# Mutating a nanobody against an Absicoccus acetyltransferase

The target is [ribosomal protein bS18]-alanine N-acetyltransferase from Absicoccus.

Target sequence: MMLVDDKKANVLANFESQCFLDAWTKEQIESEFQNNPFFHAWMTKEGYAFVWEAYEQAELVRIGILPTYRKQGYAHRLLIECMVHAKQAGCETMTLEVRVSNIPAIRLYEMCGFIKSHCSKHHYQDGEDAWIMICEL

Starting nanobody, numbered sequentially rather than by an antibody scheme: QVQLVESGGGLVRPGGSLRLSCAASGSISSFSFVGWYRQAPGKQRELVARIYRTGIIKYADSVKGRFTISRDNAKNAVYLQMNSLKPEDTAVYYCNAASLPPGYKEYWGQGTQVTVSS

Here is the predicted structure of the unmutated complex.
């Protein structure tokens, strides 16, 4: 488990840019560390995750695996670490949002115990719907 | 800048009912959670109920079975239905919300007085 603090914001921003077109900036990540009491971040050699642990509900905000490490089980392991930490912090559930087209991610989340809760229509800026998924911890 | 405005407070007899409303200037679907807190004179502010974007709800033990939180995304409002009111429910009730990631912000309304008295 590799919980990190704001000293890793630049590295996390670099990981974001390798994983997402709509990457968080270093400044956004720094603001989360500085201003969000719910924010936690993980970083490994292979990837990272952002979680908000808000009272009794955690939200998996971001998870990314660097391109050269994909499809090797690293996302699953990282997500389990996030879920364990959230449970230990007193969270009862974890939720996430995922593009309905992102079948590989949906399957990963289902393997970790997430189920589809409902569809959020026109959730993303390009008009794509999201599945809202939830897991009991 | 988001504004939260509570309404529906007032004076009611024990055993009565009130319905509080929280109207938001932005879209309510843009919050991670919306909730109600209350503060009686000389006491700390305490959770009453919270509804998450997912629809999951948390109630304080003292209000379970008597209060119901709900939301109406079309009307951009969150409601607190308060039944079987007791004198100990007397307080200023505040609407509270938190933004979606990224960019955490927490918002509070100015409050509405609820008084339960014979």

Every structure here, and every gain, loss or neutral effect, is a computational estimate rather than a measurement.

## CDR2, CDR3 and the surface around target W52

For S99F in the binder's CDR3, the model expects binding to hold. Serine only grazes target W52, and the much larger phenylalanine does no more. Nearby, binder A98, P101 and P102 pick up contacts with target W52, E32 and Q28, respectively, to no net benefit. The starting nanobody remains the parent sequence.

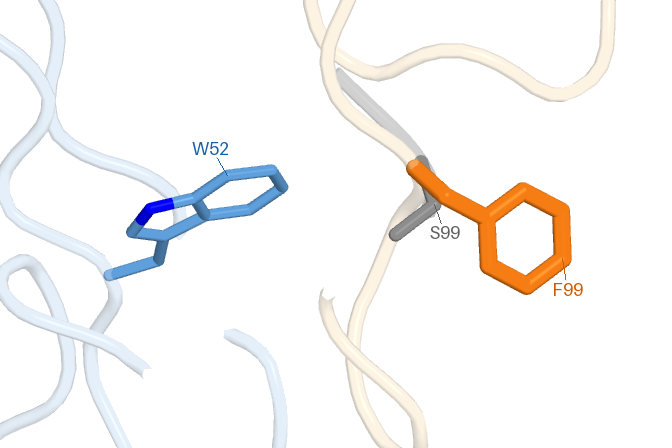
S99F beside target W52, with the old side chain in gray, the new one in orange and the target in blue. In every panel, a dashed line is a polar contact in that particular model; the text counts only contacts that most of the models share.

Relative to the parent sequence, Y52K in CDR2 is predicted to disfavor complex formation. The tyrosine hydrogen-bonds to target E56 and the A54 backbone while lying against E56 and Q57. Lysine trades all that for a hydrogen bond to target T95, and binder R53 and T54 lose their links to target E59 and Q57. Y52 stays.

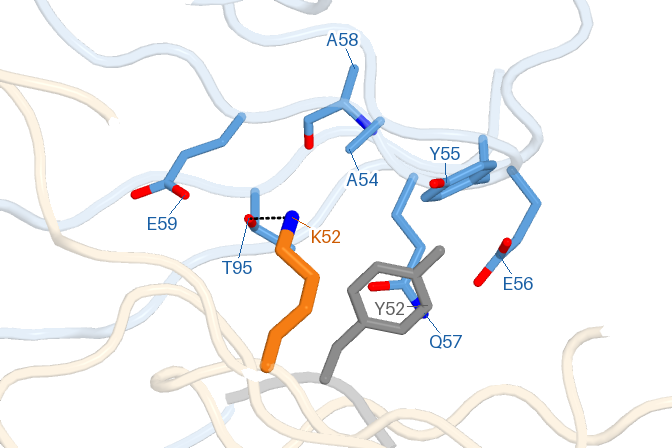
Y52K with target residues A54 through E59, and T95.

The next design carries A98I in CDR3, and the computed outcome is an improvement. Alanine has no lasting contact with the target, whereas isoleucine reaches target F38, which binder F33 lets go. Binder P101 also exchanges target W24 for E59. A larger hydrophobic group against the F38 ring plausibly explains the gain, and A98I joins the parent sequence.

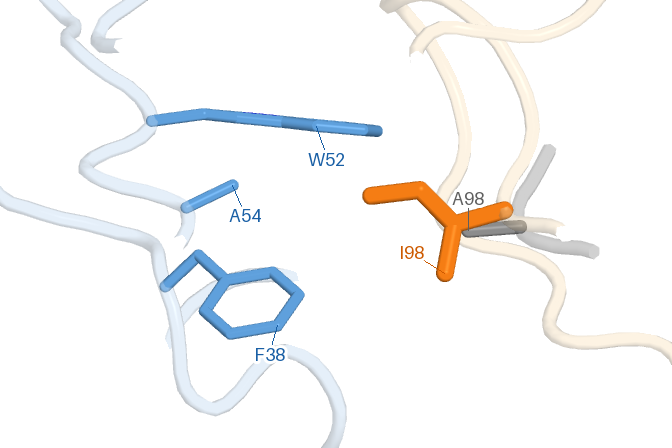
A98I with target F38, W52 and A54.

In the calculations, R53I in CDR2 appears to compromise binding severely. Arginine forms salt bridges with target E59 and E97, while isoleucine merely brushes target H118. A branched, greasy side chain probably makes a poor neighbor for carboxylates that have just lost their partner. R53 stays.

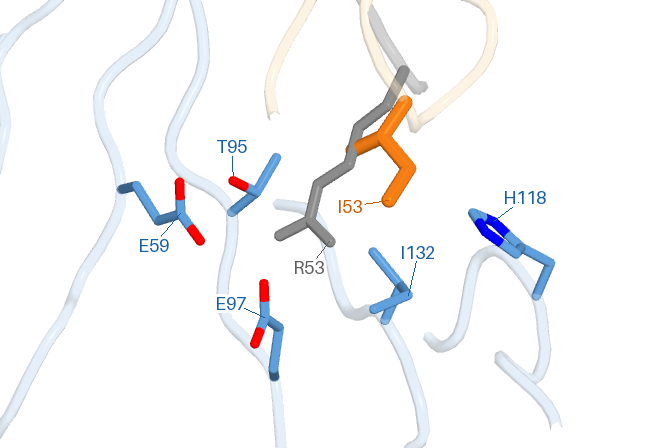
R53I with target E59, E97 and H118.

For Y104F in CDR3, the model expects little change in binding. Phenylalanine keeps the backbone hydrogen bond to target E32 and the packing against N36, P37, F38 and W52, losing only N35. The hydroxyl seems dispensable, but with nothing gained the parent sequence keeps Y104.

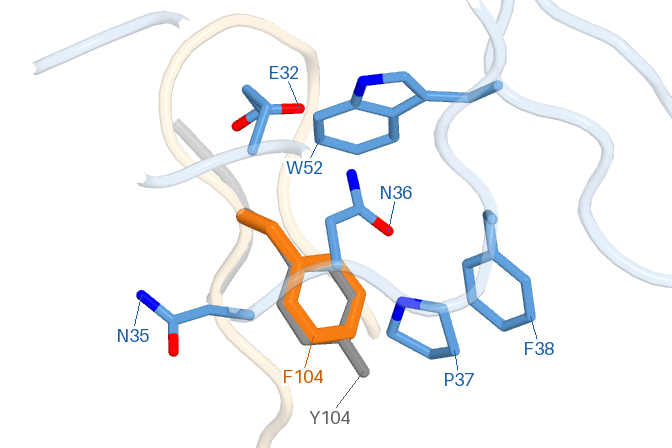
Y104F with target E32, N35 through F38, and W52.

Compared with the parent sequence, Y52L seems to weaken the modelled complex. Leucine still touches target Q57 but cannot make tyrosine's hydrogen bonds to A54 and E56, and binder T54 again loses its bond to target Q57. A new salt bridge from binder K58 to target E92 does not compensate. Together with the lysine result, this suggests that the site suits a ring with a polar tip, and Y52 is retained.

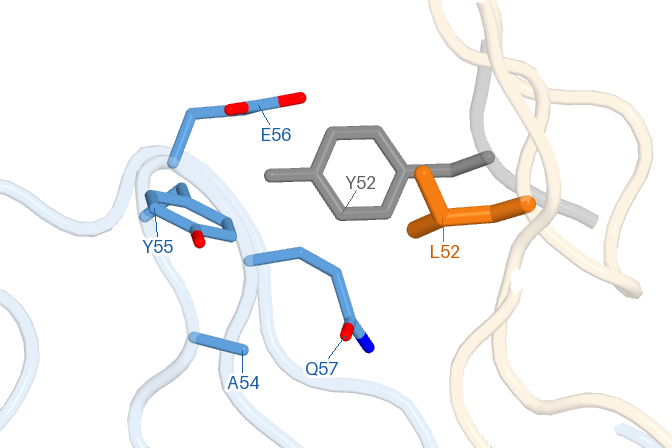
Y52L with target A54, Y55, E56 and Q57.

Another design makes P101Q in CDR3, and the predicted outcome is a decline. Proline rests against target W52, E59 and V61, of which glutamine keeps only W52. Binder P102 also leaves target W24, and binder Y104 loses its backbone bond to target E32. New packing by binder F33 and L100 apparently falls short of repaying this, so the mutation is dropped.

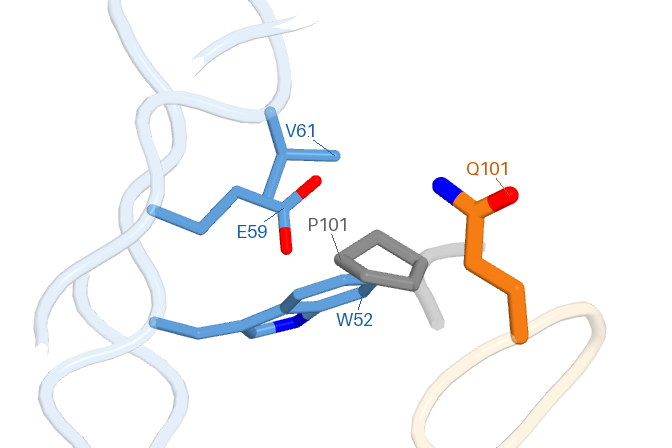
P101Q with target W52, E59 and V61.

## The target's strands and the CDR3 loop

As modelled, I56V in CDR2 appears to be neutral. Isoleucine sits against target T93, while the shorter valine only skims Q57, T93 and I134. That packing probably contributes little, and the parent sequence is unchanged.

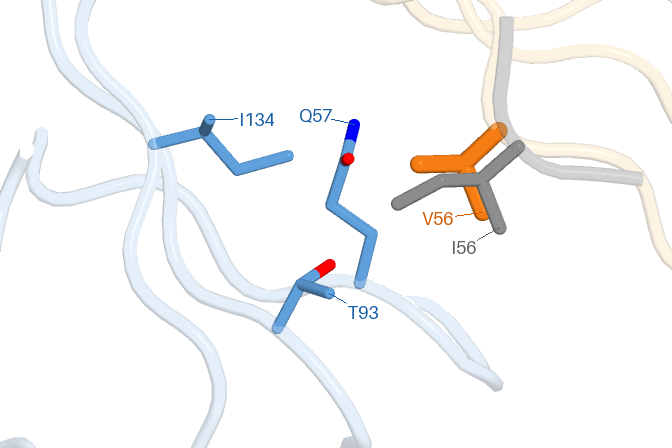
I56V with target Q57, T93 and I134.

For R53H, the model expects binding to stay about level. Histidine gives up the salt bridges to target E59 and E97 and makes only glancing contact with Q57, E59 and T95. The contacts do not explain why this is tolerated, though a polar ring may suit the acidic surroundings better than isoleucine does. R53 remains.

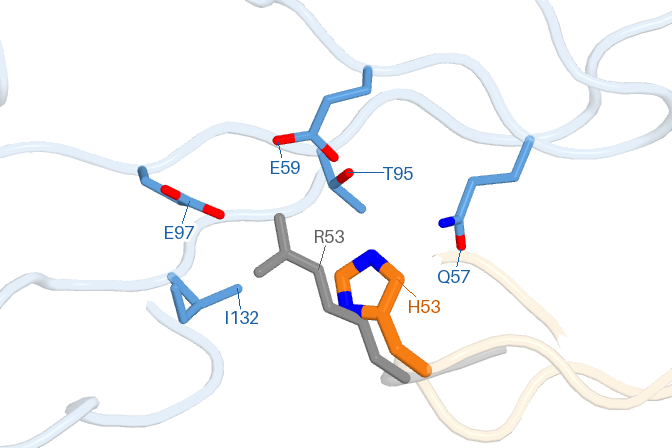
R53H with target Q57, E59, T95 and E97.

Relative to the parent sequence, P102L in CDR3 seems to leave predicted complex formation unaffected. Leucine keeps proline's contact with target W24 and adds Q28. Elsewhere, binder F33 gains packing while binder Y52, R53 and I98 lose some, so the changes may cancel. The mutation is not kept.

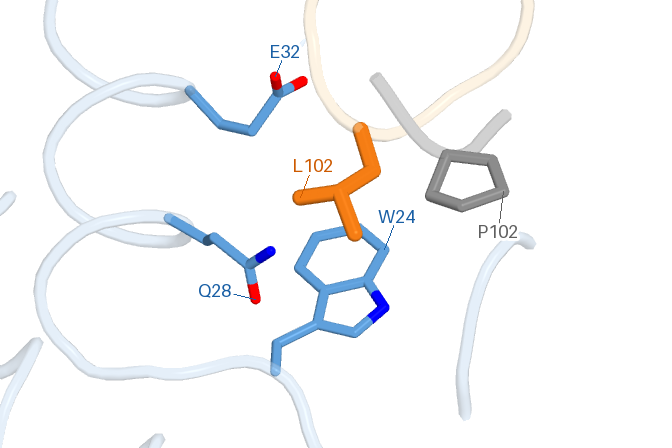
P102L with target W24, Q28 and E32.

The binder next receives S99T, and the computed outcome is essentially no change. Like serine and phenylalanine, threonine hardly reaches target W52, which suggests that this side chain is peripheral. S99 stays.

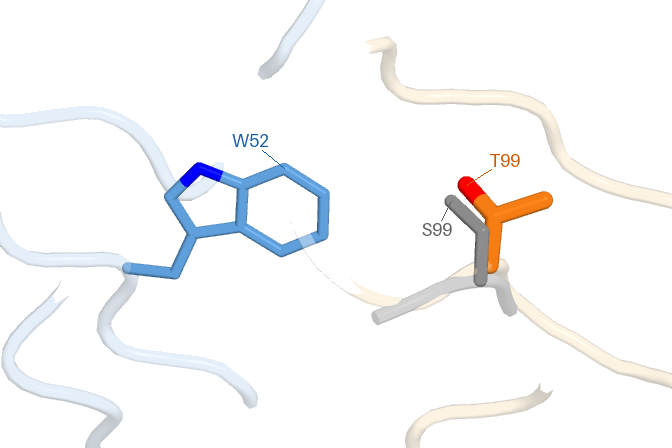
S99T beside target W52.

According to the model, R53G appears to compromise binding. Glycine offers nothing in place of the salt bridges to target E59 and E97, and binder I56 and P101 lose contact with target T93 and E59, although binder F33 gains packing. The penalty is milder than with isoleucine, perhaps because glycine removes a polar partner without putting a hydrophobic group by the acids. Arginine is retained.

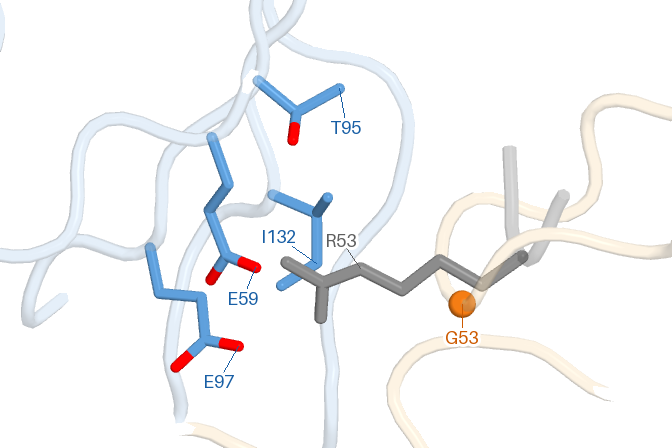
R53G with target E59, T95, E97 and I132.

## The Y55 loop and the acidic pair E59 and E97 on the target

For F33L in CDR1, the model expects binding to rise. Phenylalanine leans on target Y55, whereas leucine only grazes A54 and Y55, so the contacts offer no clear reason for the gain. A smaller hydrophobic residue may simply fit more easily. F33L joins A98I in the parent sequence.

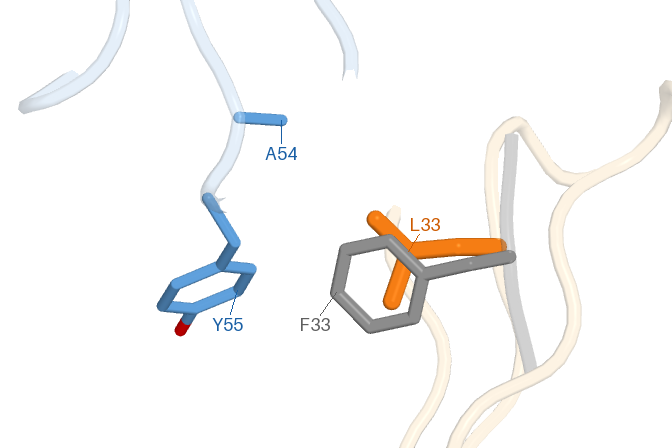
F33L with target A54 and Y55.

Against this parent sequence, P101R is predicted to favor complex formation. Arginine keeps proline's packing against target W52, gives up V61 and forms salt bridges with E59 and E97. Binder L100 settles onto target F38 and W52, while binder R53 releases E59.

As with P101Q, the binder loses its P102 contact with target W24 and its Y104 backbone bond to target E32. Glutamine shares those costs but lacks the salt bridges, making charge the likely difference, although it was tried before F33L. P101R is carried forward.

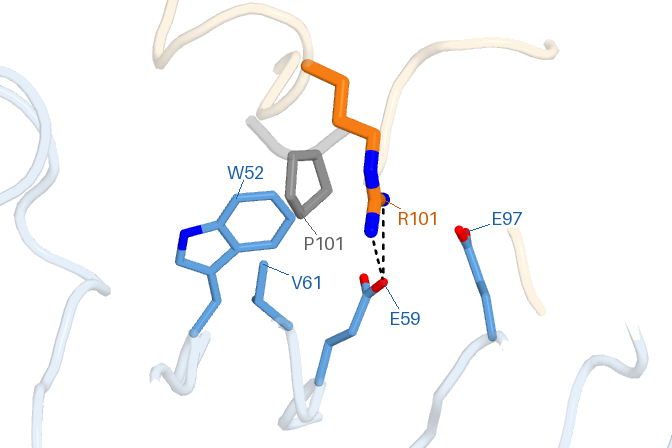
P101R with target W52, E59, V61 and E97.

The following design introduces I56T, and predicted binding is about the same. Packing against target T93 gives way to a hydrogen bond with Q57. The position seems to accept polar and nonpolar branched residues alike, and I56 stays.

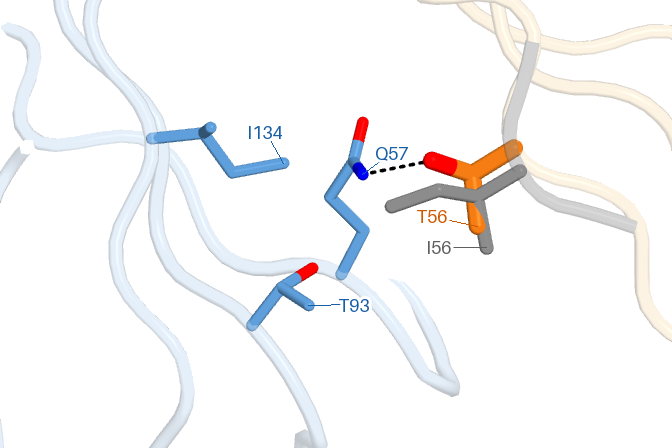
I56T with target Q57, T93 and I134.

Modelled on the current parent sequence, R53G appears to be neutral. Binder R53 now bridges only to target E97, and glycine again makes no lasting contact. The earlier penalty has probably vanished because binder R101 serves both acids, a reminder that a mutation's effect depends on its background. The parent sequence keeps R53.

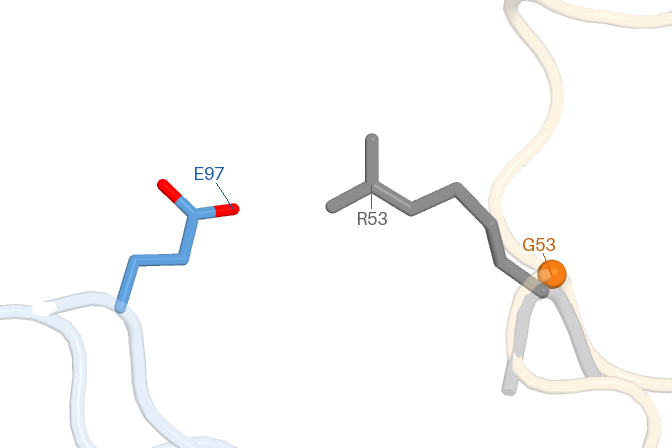
R53G beside target E97.

For R50K in CDR2, the model expects binding to fall sharply. Lysine preserves the salt bridge to target E56 but loses arginine's packing against Y55. Charge alone seems insufficient here, perhaps because the flat guanidinium group can lie against an aromatic ring as lysine's amine cannot. R50 is retained.

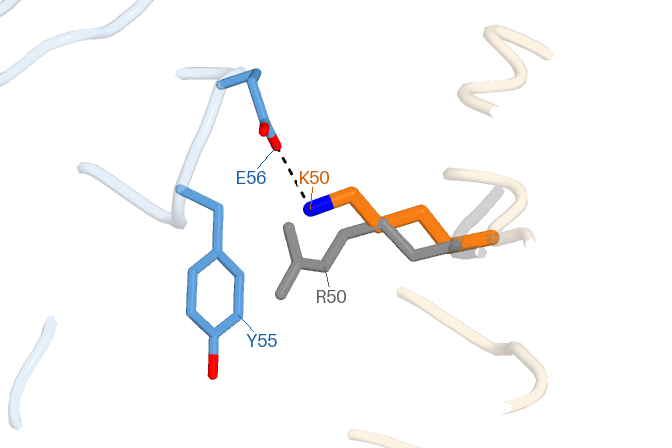
R50K with target Y55 and E56.

Relative to the parent sequence, R101Y is computed to disfavor complex formation. Tyrosine loses the salt bridges to target E59 and E97 and scarcely reaches W52, against which arginine packs. An uncharged ring appears to replace neither role, so R101 stays.

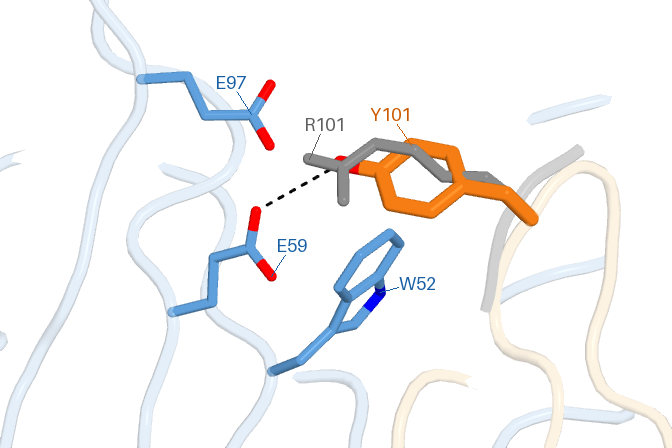
R101Y with target W52, E59 and E97.

## The interface as a whole

The best design carries F33L/A98I/P101R. It is predicted to bind far better than the starting nanobody, and its interface is modelled with confidence.

Final sequence: QVQLVESGGGLVRPGGSLRLSCAASGSISSFSLVGWYRQAPGKQRELVARIYRTGIIKYADSVKGRFTISRDNAKNAVYLQMNSLKPEDTAVYYCNAISLRPGYKEYWGQGTQVTVSS

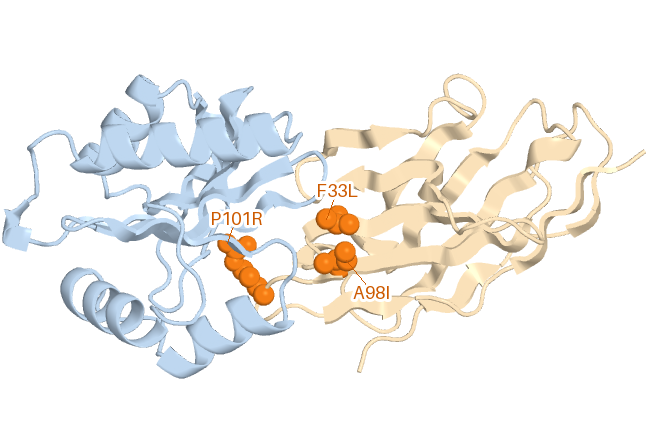
The whole final complex, with the target in pale blue, the binder in pale orange and the F33L/A98I/P101R side chains as orange spheres.

The predictions favor a binder that pairs the target's acids while covering the aromatic rings beside them. Arginine does both at binder position 50, against target E56 and Y55, and at 101, against target E59, E97 and W52. They also favor tyrosine at binder 52 for hydrogen bonds to target A54 and E56, isoleucine at 98 against target F38, and leucine over phenylalanine at 33. Either tyrosine or phenylalanine at 104 covers the target loop from N36 to F38.

Binder positions 56, 99 and 102 tolerate the substitutions tried. The models argue against lysine at 50, lysine or leucine at 52, and glutamine or tyrosine at 101. At 53 they prefer arginine or histidine to isoleucine, and accept glycine only in the background where R101 already pairs with the target's acids.